# Reshaping a nanobody against an RPA 14 kDa subunit-like protein

The target was a replication protein A 14 kDa subunit-like protein from Tenthredinoidea, possibly a single domain of it.

Target sequence: MIKKRINGQLVSQHIGDQIILLGSINKINPSGTSMELKTSDNMIITVSLSEPIDSHLEGYIEVHGTVQSKSSISCSNFVRFPNEMTEKFDSEQYNDLILLSNTLGSNKWKMSETNTIL

Starting nanobody: QVQLQESGGGLVQAGGSLRLSCAASGRTDSLYIMGWFRQAPGKEREFVTAIGWSDGDTNYADSVKGRFTISRDNAKNTAYLQMNSLKPEDTAVYYCAGVDSENLTPFNFNKYWGQGTQVTVSS

Modelled complex:
Amino acid sequence: MIKKRINGQLVSQHIGDQIILLGSINKINPSGTSMELKTSDNMIITVSLSEPIDSHLEGYIEVHGTVQSKSSISCSNFVRFPNEMTEKFDSEQYNDLILLSNTLGSNKWKMSETNTIL
Amino acid sequence: QVQLQESGGGLVQAGGSLRLSCAASGRTDSLYIMGWFRQAPGKEREFVTAIGWSDGDTNYADSVKGRFTISRDNAKNTAYLQMNSLKPEDTAVYYCAGVDSENLTPFNFNKYWGQGTQVTVSS
């Protein structure tokens, strides 16, 4: 099954769907069981986690999960990116890319074996 | 490295049709996605449509579904936008966009814009 890559504005259209959402970690609760993810289009999405994570984790991640509501996702796994990879991130260009590639299938998104180094 | 040039814009009466072209030149071997955005005066640029270059998959904004059709001619490196049943609300500058990348990732891709072509729909 190919998951669609979306940004924040598309979340509400995908309730119940398995998706991939890129964002930066805004904050993590003290128990490490949920986080706020700031999307490339500046929306805050709550991400619930099945296993606790380090509450000091920072940076960009891709969340793979199921959309639970217009503002929440149940995470099945995530991929963290090295800071040096993300230094040039251009959120406006990424939002354009999401719109251009939406419904074209996630097989157009290629990741090297190193993109999953988390 | 890729240049995009739109053509086919103009003035048309509501209910009419226009066909836009977006010709790509330069290093076009790695074109991956082509599509259109549009921008009306005083408004933010909005997505219109896209086509996957090799597989022909398409995506349309809800506001144009059933009226607009994107297609491509890979031999000419050209994407086409057939616009039917035009409305005054379709009045905008239409920008062609292109994406190249062998490994499309959030942090590694090239995106190109054309200079735009004006479409004006009179009531």
């Amino acid at each position: 099954m190919i998951k669609k890559r979306i940004n924040g504005q598309l979340v509400s259209q995908h309730i119940g769907d398995q998706i991939i959402l890129l964002g930066s970690i805004n904050k993590i609760n003290p128990s490490g069981t949920s986080m706020e993810l700031k999307t490339s289009d500046n929306m805050i999405i709550t991400v619930s986690l099945s296993e606790p994570i380090d509450s000091h984790l920072e940076g960009y991640i891709e969340v793979h999960g199921t959309v639970q509501s217009k503002s929440s996702i149940s995470c099945s796994n995530f991929v963290r990116f090295p800071n040096e990879m993300t230094e040039k991130f251009d959120s406006e260009q990424y939002n354009d890319l999401i719109l251009l590639s939406n419904t074209l299938g996630s097989n157009k998104w290629k990741m090297s074996e190193t993109n999953t180094i988390l | 490295q890729v240049q995009l040039q739109e053509s086919g814009g103009g003035l048309v009466q509501a209910g009419g049709s226009l066909r836009l072209s977006c010709a790509a030149s330069g290093r076009t071997d790695s074109l991956y996605i082509m599509g259109w955005f549009r921008q009306a005066p005083g408004k933010e640029r909005e997505f219109v449509t896209a086509i996957g270059w090799s597989d022909g998959d398409t995506n349309y904004a809800d506001s144009v579904k059933g009226r607009f059709t994107i297609s491509r001619d890979n031999a000419k490196n050209t994407a086409y936008l057939q616009m039917n049943s035009l409305k005054p609300e379709d009045t905008a500058v239409y920008y062609c966009a292109g994406v190249d990348s062998e490994n499309l990732t959030p942090f590694n891709f090239n995106k190109y814009w054309g200079q735009g072509t004006q479409v004006t729909v009179s009531s």

All structures and binding effects here were computed, and none was measured. Numbering is sequential along each chain and follows no antibody scheme.

The starting nanobody lay against the target's helix around Gln93 to Ser101 and the loop beyond it. Binder residues Ile33, Phe37, Phe47 and Ala50 surrounded target Leu100, while CDR3 reached a hydrophobic patch around target Phe81. Binder Arg45 formed a salt bridge with target Asp96, as did Asp55 and Asp57 with target Lys108. This was the first working design, and each variant was built on and compared with the working design of the moment.

## Ile33→Phe, Asn59→Phe, Phe107→Ala

Ile33 in CDR1 touched target Leu100, Ser101 and Leu104, and Asn59 in CDR2 hydrogen-bonded to target Leu99, Asn102 and Thr103. Phe107 in CDR3 rested on the hydrophobic patch.

Predicted affinity fell sharply, and the binder could not be placed reliably. Lost hydrogen bonds, crowding at position 33 and removal of the ring at 107 could all have contributed.

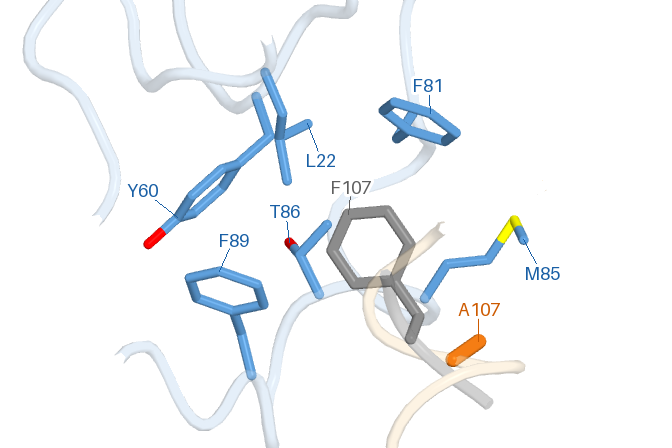
Phe107→Ala beside target Leu22, Phe81, Met85 and Phe89, with the old side chain gray, the new one orange and target residues blue. These views use one predicted model apiece and draw its polar contacts as dashes; the description keeps to bonds found in a majority of the models.

## Ile51→Met, Asn59→Phe

Ile51 in CDR2 had no lasting target contact, whereas Asn59 supplied the hydrogen bonds just described.

The pair lowered predicted affinity and left the binding mode uncertain. A phenyl ring cannot replace an amide's hydrogen bonds, which makes Phe59 the likelier cause, though it was never tested alone.

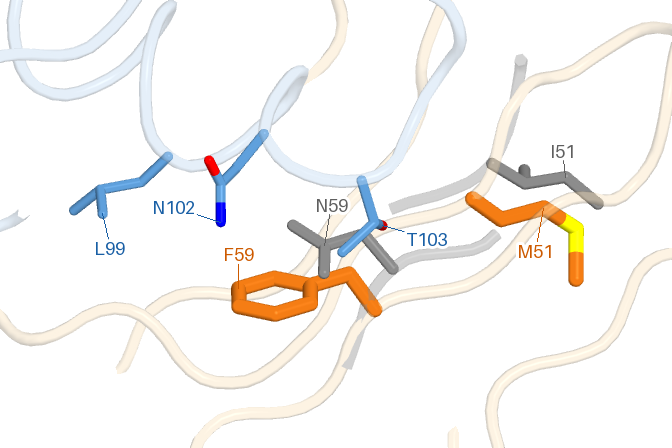
Asn59→Phe and Ile51→Met with target Leu99, Asn102 and Thr103.

## Tyr32→Trp, Ile33→Leu

In CDR1, Tyr32 lay against target Lys108 and hydrogen-bonded to its backbone. Ile33 met target Leu100, Ser101 and Leu104.

Predicted affinity rose, and this became the working design. Trp32 gave up the hydrogen bond but spread across target Leu97, Ser101, Gly105 and Lys108. Leu33 lost target Leu104, and the Asp55 salt bridge disappeared. The broader indole ring may have outweighed those losses.

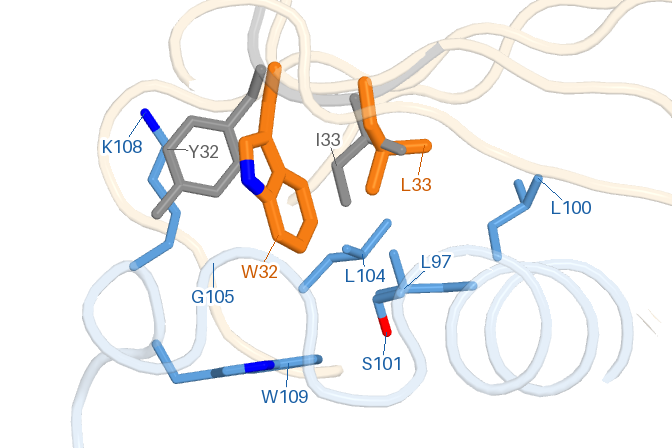
Tyr32→Trp and Ile33→Leu among target Leu97, Leu100, Ser101 and Lys108.

## Leu33→Ile, Asn103→Pro, Thr105→Glu

Leu33 sat against target Leu100 and Ser101. In CDR3, Asn103 grazed target Lys110, and Thr105 rested on it.

This set raised predicted affinity and was carried forward. The binder shifted: Ile33 regained target Leu104, Trp32 reached target Trp109, and the Asp55 salt bridge returned, although Phe47 and Ala50 left target Leu100. Neither Pro103 nor Glu105 held a contact, so any benefit from them was probably indirect, perhaps through loop shape.

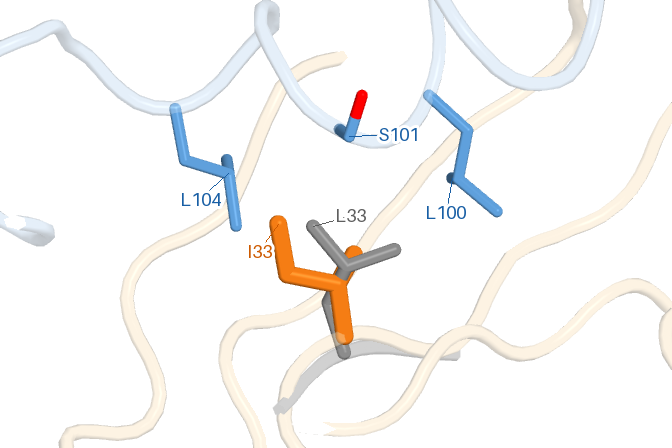
Leu33→Ile near target Leu100, Ser101 and Leu104, with the old binder laid onto the new pose.

## Gly52→Arg, Asp55→Glu, Gly98→Asn

Gly52 in CDR2 brushed target Leu104, and Gly98 in CDR3 brushed target Leu100. Asp55 in CDR2 paired with target Lys108.

Predicted affinity stayed about level, and the changes were not kept. Arg52 leaned on target Leu104 and Val99 settled closer to the helix, but both salt bridges to target Lys108 were lost. Gains and losses may have cancelled.

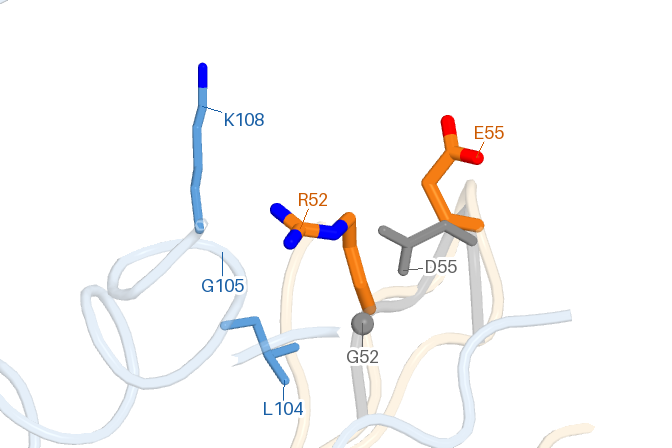
Gly52→Arg and Asp55→Glu near target Leu104, Gly105 and Lys108.

## Val99→Thr, Leu104→Ala, Phe107→Lys

Within CDR3, Val99 skimmed the target helix, and binder Leu104 touched target Arg5 and bonded to it through the backbone. Phe107 covered target Leu22, Tyr60, Phe81, Met85, Thr86 and Phe89.

A large fall in predicted affinity followed. Thr99 sat closer to the helix, but Ala104 made only glancing contacts and Lys107 retained just target Met85. A flexible, charged chain is probably a poor substitute for a ring on so nonpolar a surface.

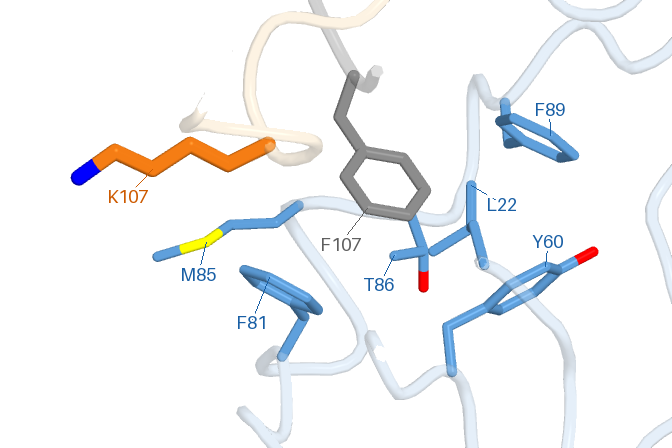
Phe107→Lys at target Leu22, Tyr60, Phe81, Met85 and Phe89.

## Ile33→Asn, Gly35→Leu, Ser54→Tyr

Ile33 contacted target Leu100, Ser101 and Leu104. Gly35 in CDR1 lay just within reach of target Leu100, and Ser54 in CDR2 grazed target Asn115.

Predicted affinity dropped steeply, with no dependable model of the complex. Asn33 would put a polar group between leucines, and Leu35 may not fit where glycine sat.

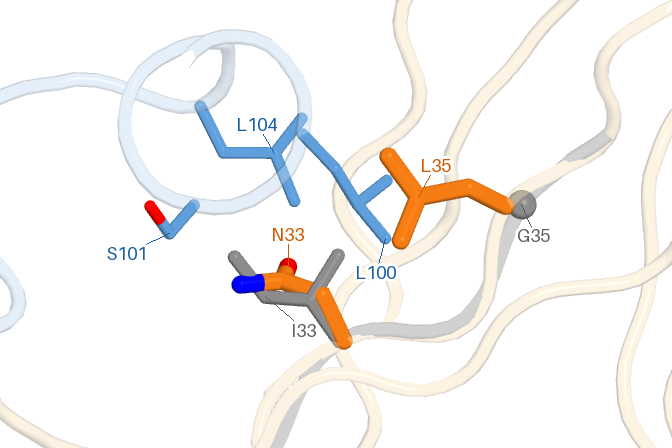
Ile33→Asn and Gly35→Leu near target Leu100, Ser101 and Leu104, with the variant laid onto the earlier pose.

## Thr58→Phe, Val99→Tyr, Phe109→Arg

Thr58 in CDR2 lightly touched target Leu104, and Val99 skimmed target Leu97, Leu100 and Ser101. Phe109 in CDR3 lay on target Asp90 and Gln93.

This design was far lower in predicted affinity, and its placement was unresolved. Tyrosine may be too bulky beside the helix, but the other changes could equally be responsible.

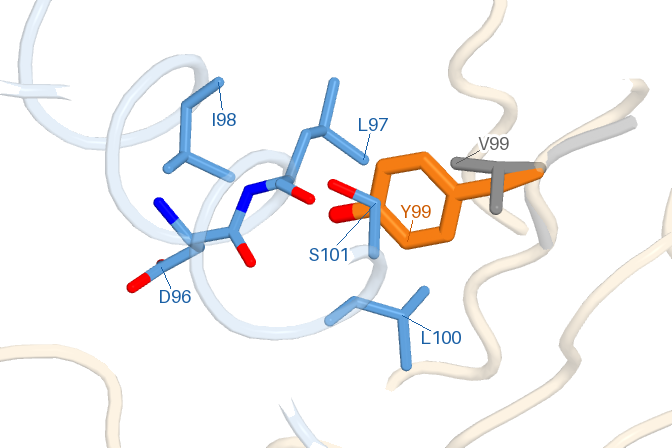
Val99→Tyr beside target Leu97, Leu100 and Ser101, with the variant laid onto the earlier pose.

## Asn59→Lys, Phe107→Lys

Asn59 hydrogen-bonded to the side chain and backbone of target Thr103, while Phe107 occupied the hydrophobic patch.

Predicted affinity fell. Lys59 touched target Thr103 without those bonds, and Lys107 again kept only target Met85. Binder Pro106 moved onto target Met85, Thr86 and Phe89, perhaps partly standing in for the missing ring.

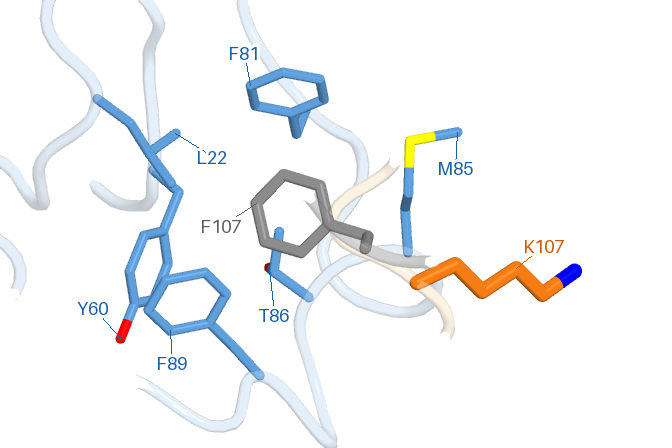
Phe107→Lys with target Leu22, Phe81, Met85, Thr86 and Phe89.

## Gly35→Ser, Phe109→Tyr

Gly35 was marginally in contact with target Leu100, and Phe109 rested on target Asp90 and Gln93.

The result was a steep fall in predicted affinity. Tyr109 hydrogen-bonded to the backbone of target Asp90 and touched target Gln93 and Leu97. Elsewhere, both bridges to target Lys108 vanished and Trp32 left target Trp109. The local contacts do not explain so large a fall, though even a small side chain at position 35 might disturb the fit.

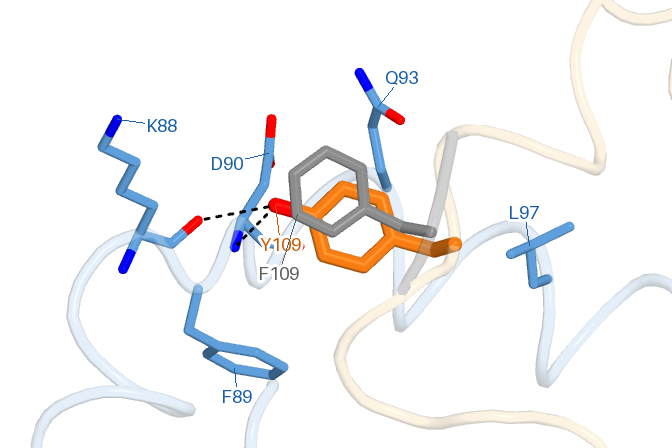
Phe109→Tyr near target Asp90, Gln93 and Leu97.

## Asp57→Tyr, Pro106→Met, Phe107→Thr

Asp57 in CDR2 formed a salt bridge with target Lys108. In CDR3, Pro106 met target Leu22 and Tyr94, next to Phe107 on the patch.

Predicted affinity fell heavily, and no trustworthy arrangement emerged. Removing both the rigid proline and the aromatic ring plausibly undid the CDR3 tip's fit, and the lost charge may have added to the cost.

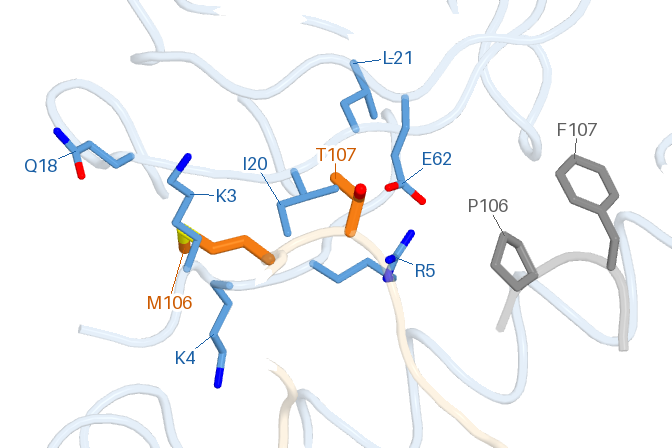
Pro106→Met and Phe107→Thr near target Arg5, Ile20, Leu21 and Glu62, with the variant laid onto the earlier pose.

## Asp57→Glu, Gly98→Pro, Tyr112→Met

Asp57 paired with target Lys108, Gly98 brushed target Leu100, and Tyr112 in CDR3 lay against target Leu97.

Together these reduced predicted affinity. Glu57 traded the salt bridge for contact with target Leu104 and a bond to the backbone of target Gly105. Met112 touched target Gln93 and Leu97, while binder Trp113 lost target Leu97. Pro98 added little contact and may have strained the base of CDR3.

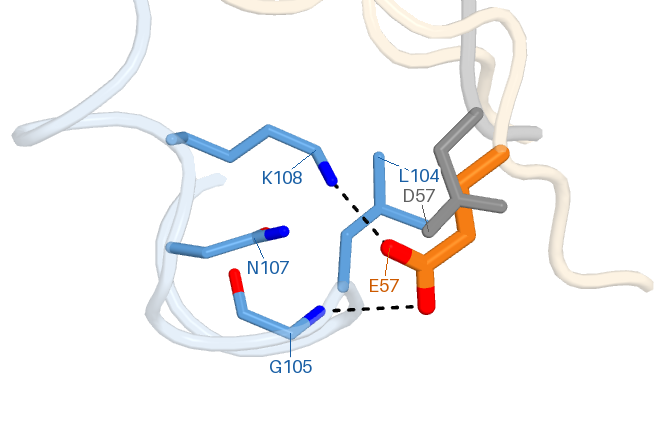
Asp57→Glu beside target Leu104, Gly105 and Lys108.

## Trp32→Tyr, Glu105→Thr, Lys111→Ile

Trp32 touched target Ser101, Lys108 and Trp109. Glu105 and Lys111, both in CDR3, had no persistent partner in the working design.

Predicted affinity was essentially unchanged, so the working design stayed. In a shifted pose, Tyr32 only grazed target Asn107, while Thr105 met target Met85 and Ile111 met target Gln93, Asp96, Leu97 and Leu100. The new CDR3 contacts may have offset the loss of the indole.

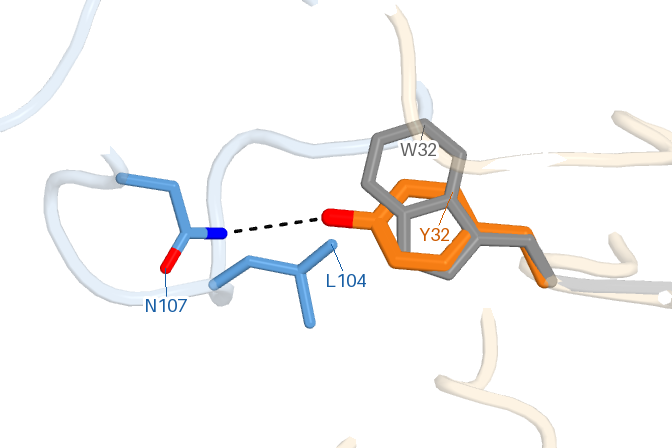
Trp32→Tyr near target Leu104 and Asn107, with the old binder laid onto the new pose.

## Gly35→Ser, Pro106→Asp

Gly35 sat at the edge of target Leu100, and Pro106 nestled against target Leu22 and Tyr94.

Predicted affinity sank a long way, and the binder's position was uncertain. Aspartate would bring charge to a largely nonpolar spot. However, Ser35 had already appeared in another large fall, so Asp106 cannot be singled out.

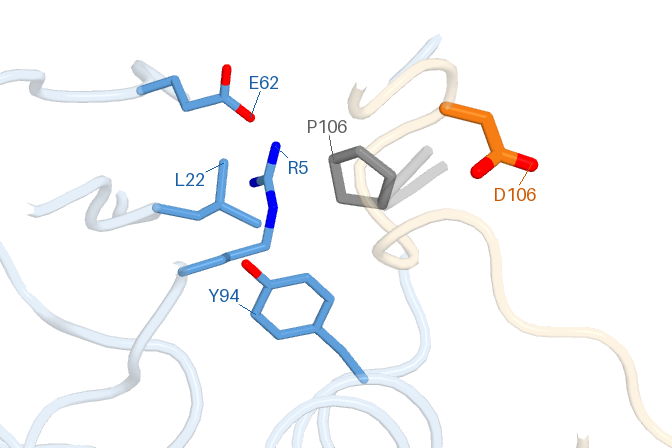
Pro106→Asp near target Arg5, Leu22, Glu62 and Tyr94, with the variant laid onto the earlier pose.

## Asp55→Glu, Glu102→Asp, Lys111→Leu

Asp55 bridged to target Lys108. In CDR3, neither Glu102 nor Lys111 held a regular contact.

Predicted affinity rose, and all three changes were kept. The binder shifted, returning Phe47 and Ala50 to target Leu100 and letting Trp32 hydrogen-bond to target Ser106. Leu111 met target Gln93, while Glu55 and Asp102 only grazed target Ser106 and Lys110, respectively. Both bridges to target Lys108 were gone, so better packing along the helix is a plausible explanation.

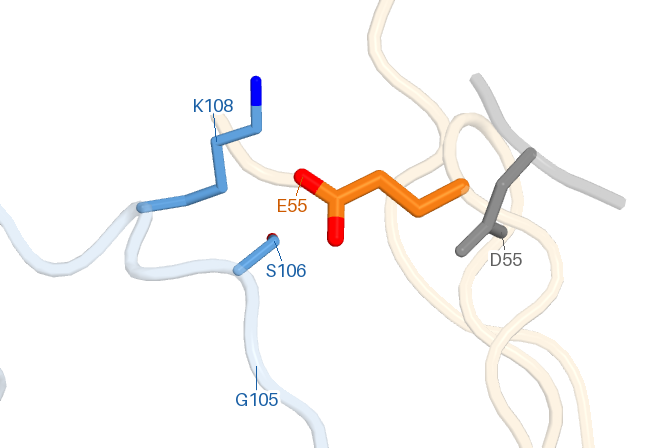
Asp55→Glu near target Gly105, Ser106 and Lys108.

## The final design

That last variant was the best overall, with a confidently modelled interface and predicted affinity far above the start. It carried Tyr32→Trp, Asp55→Glu, Glu102→Asp, Asn103→Pro, Thr105→Glu and Lys111→Leu.

Final sequence: QVQLQESGGGLVQAGGSLRLSCAASGRTDSLWIMGWFRQAPGKEREFVTAIGWSEGDTNYADSVKGRFTISRDNAKNTAYLQMNSLKPEDTAVYYCAGVDSDPLEPFNFNLYWGQGTQVTVSS

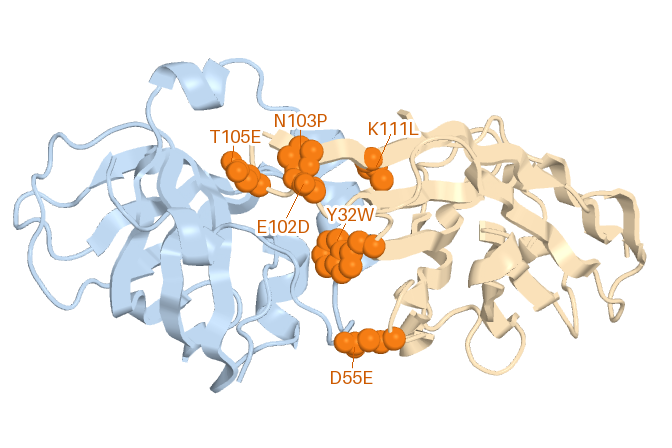
The final complex, with the target pale blue, the binder pale orange and side chains that differ from the start as orange spheres.

## What this target wants from a binder

Changes always came in groups, so preferences at single positions remain inferences. The predictions favor nonpolar cover for target Leu100 from binder Ile33, Phe37, Phe47 and Ala50, with glycine left at 35. They also favor an aromatic ring at binder position 107 on the patch around target Phe81, preceded by Pro106. Binder Val99, Leu104 and Phe109 covered target Leu97 in the final model, and tryptophan at 32 and an aliphatic residue at 111 appear to extend the packing.

Among polar contacts, the predictions favor keeping binder Asn59 for its bonds to target Asn102 and Thr103. The bridge from binder Arg45 to target Asp96 was present in both the starting and final designs, whereas those to target Lys108 appeared dispensable. The changes to avoid are small or charged residues at 107, a side chain at 35, polar or aromatic residues at 33, and replacements for Asn59 or Pro106, all of which occurred only in designs with lower predicted affinity.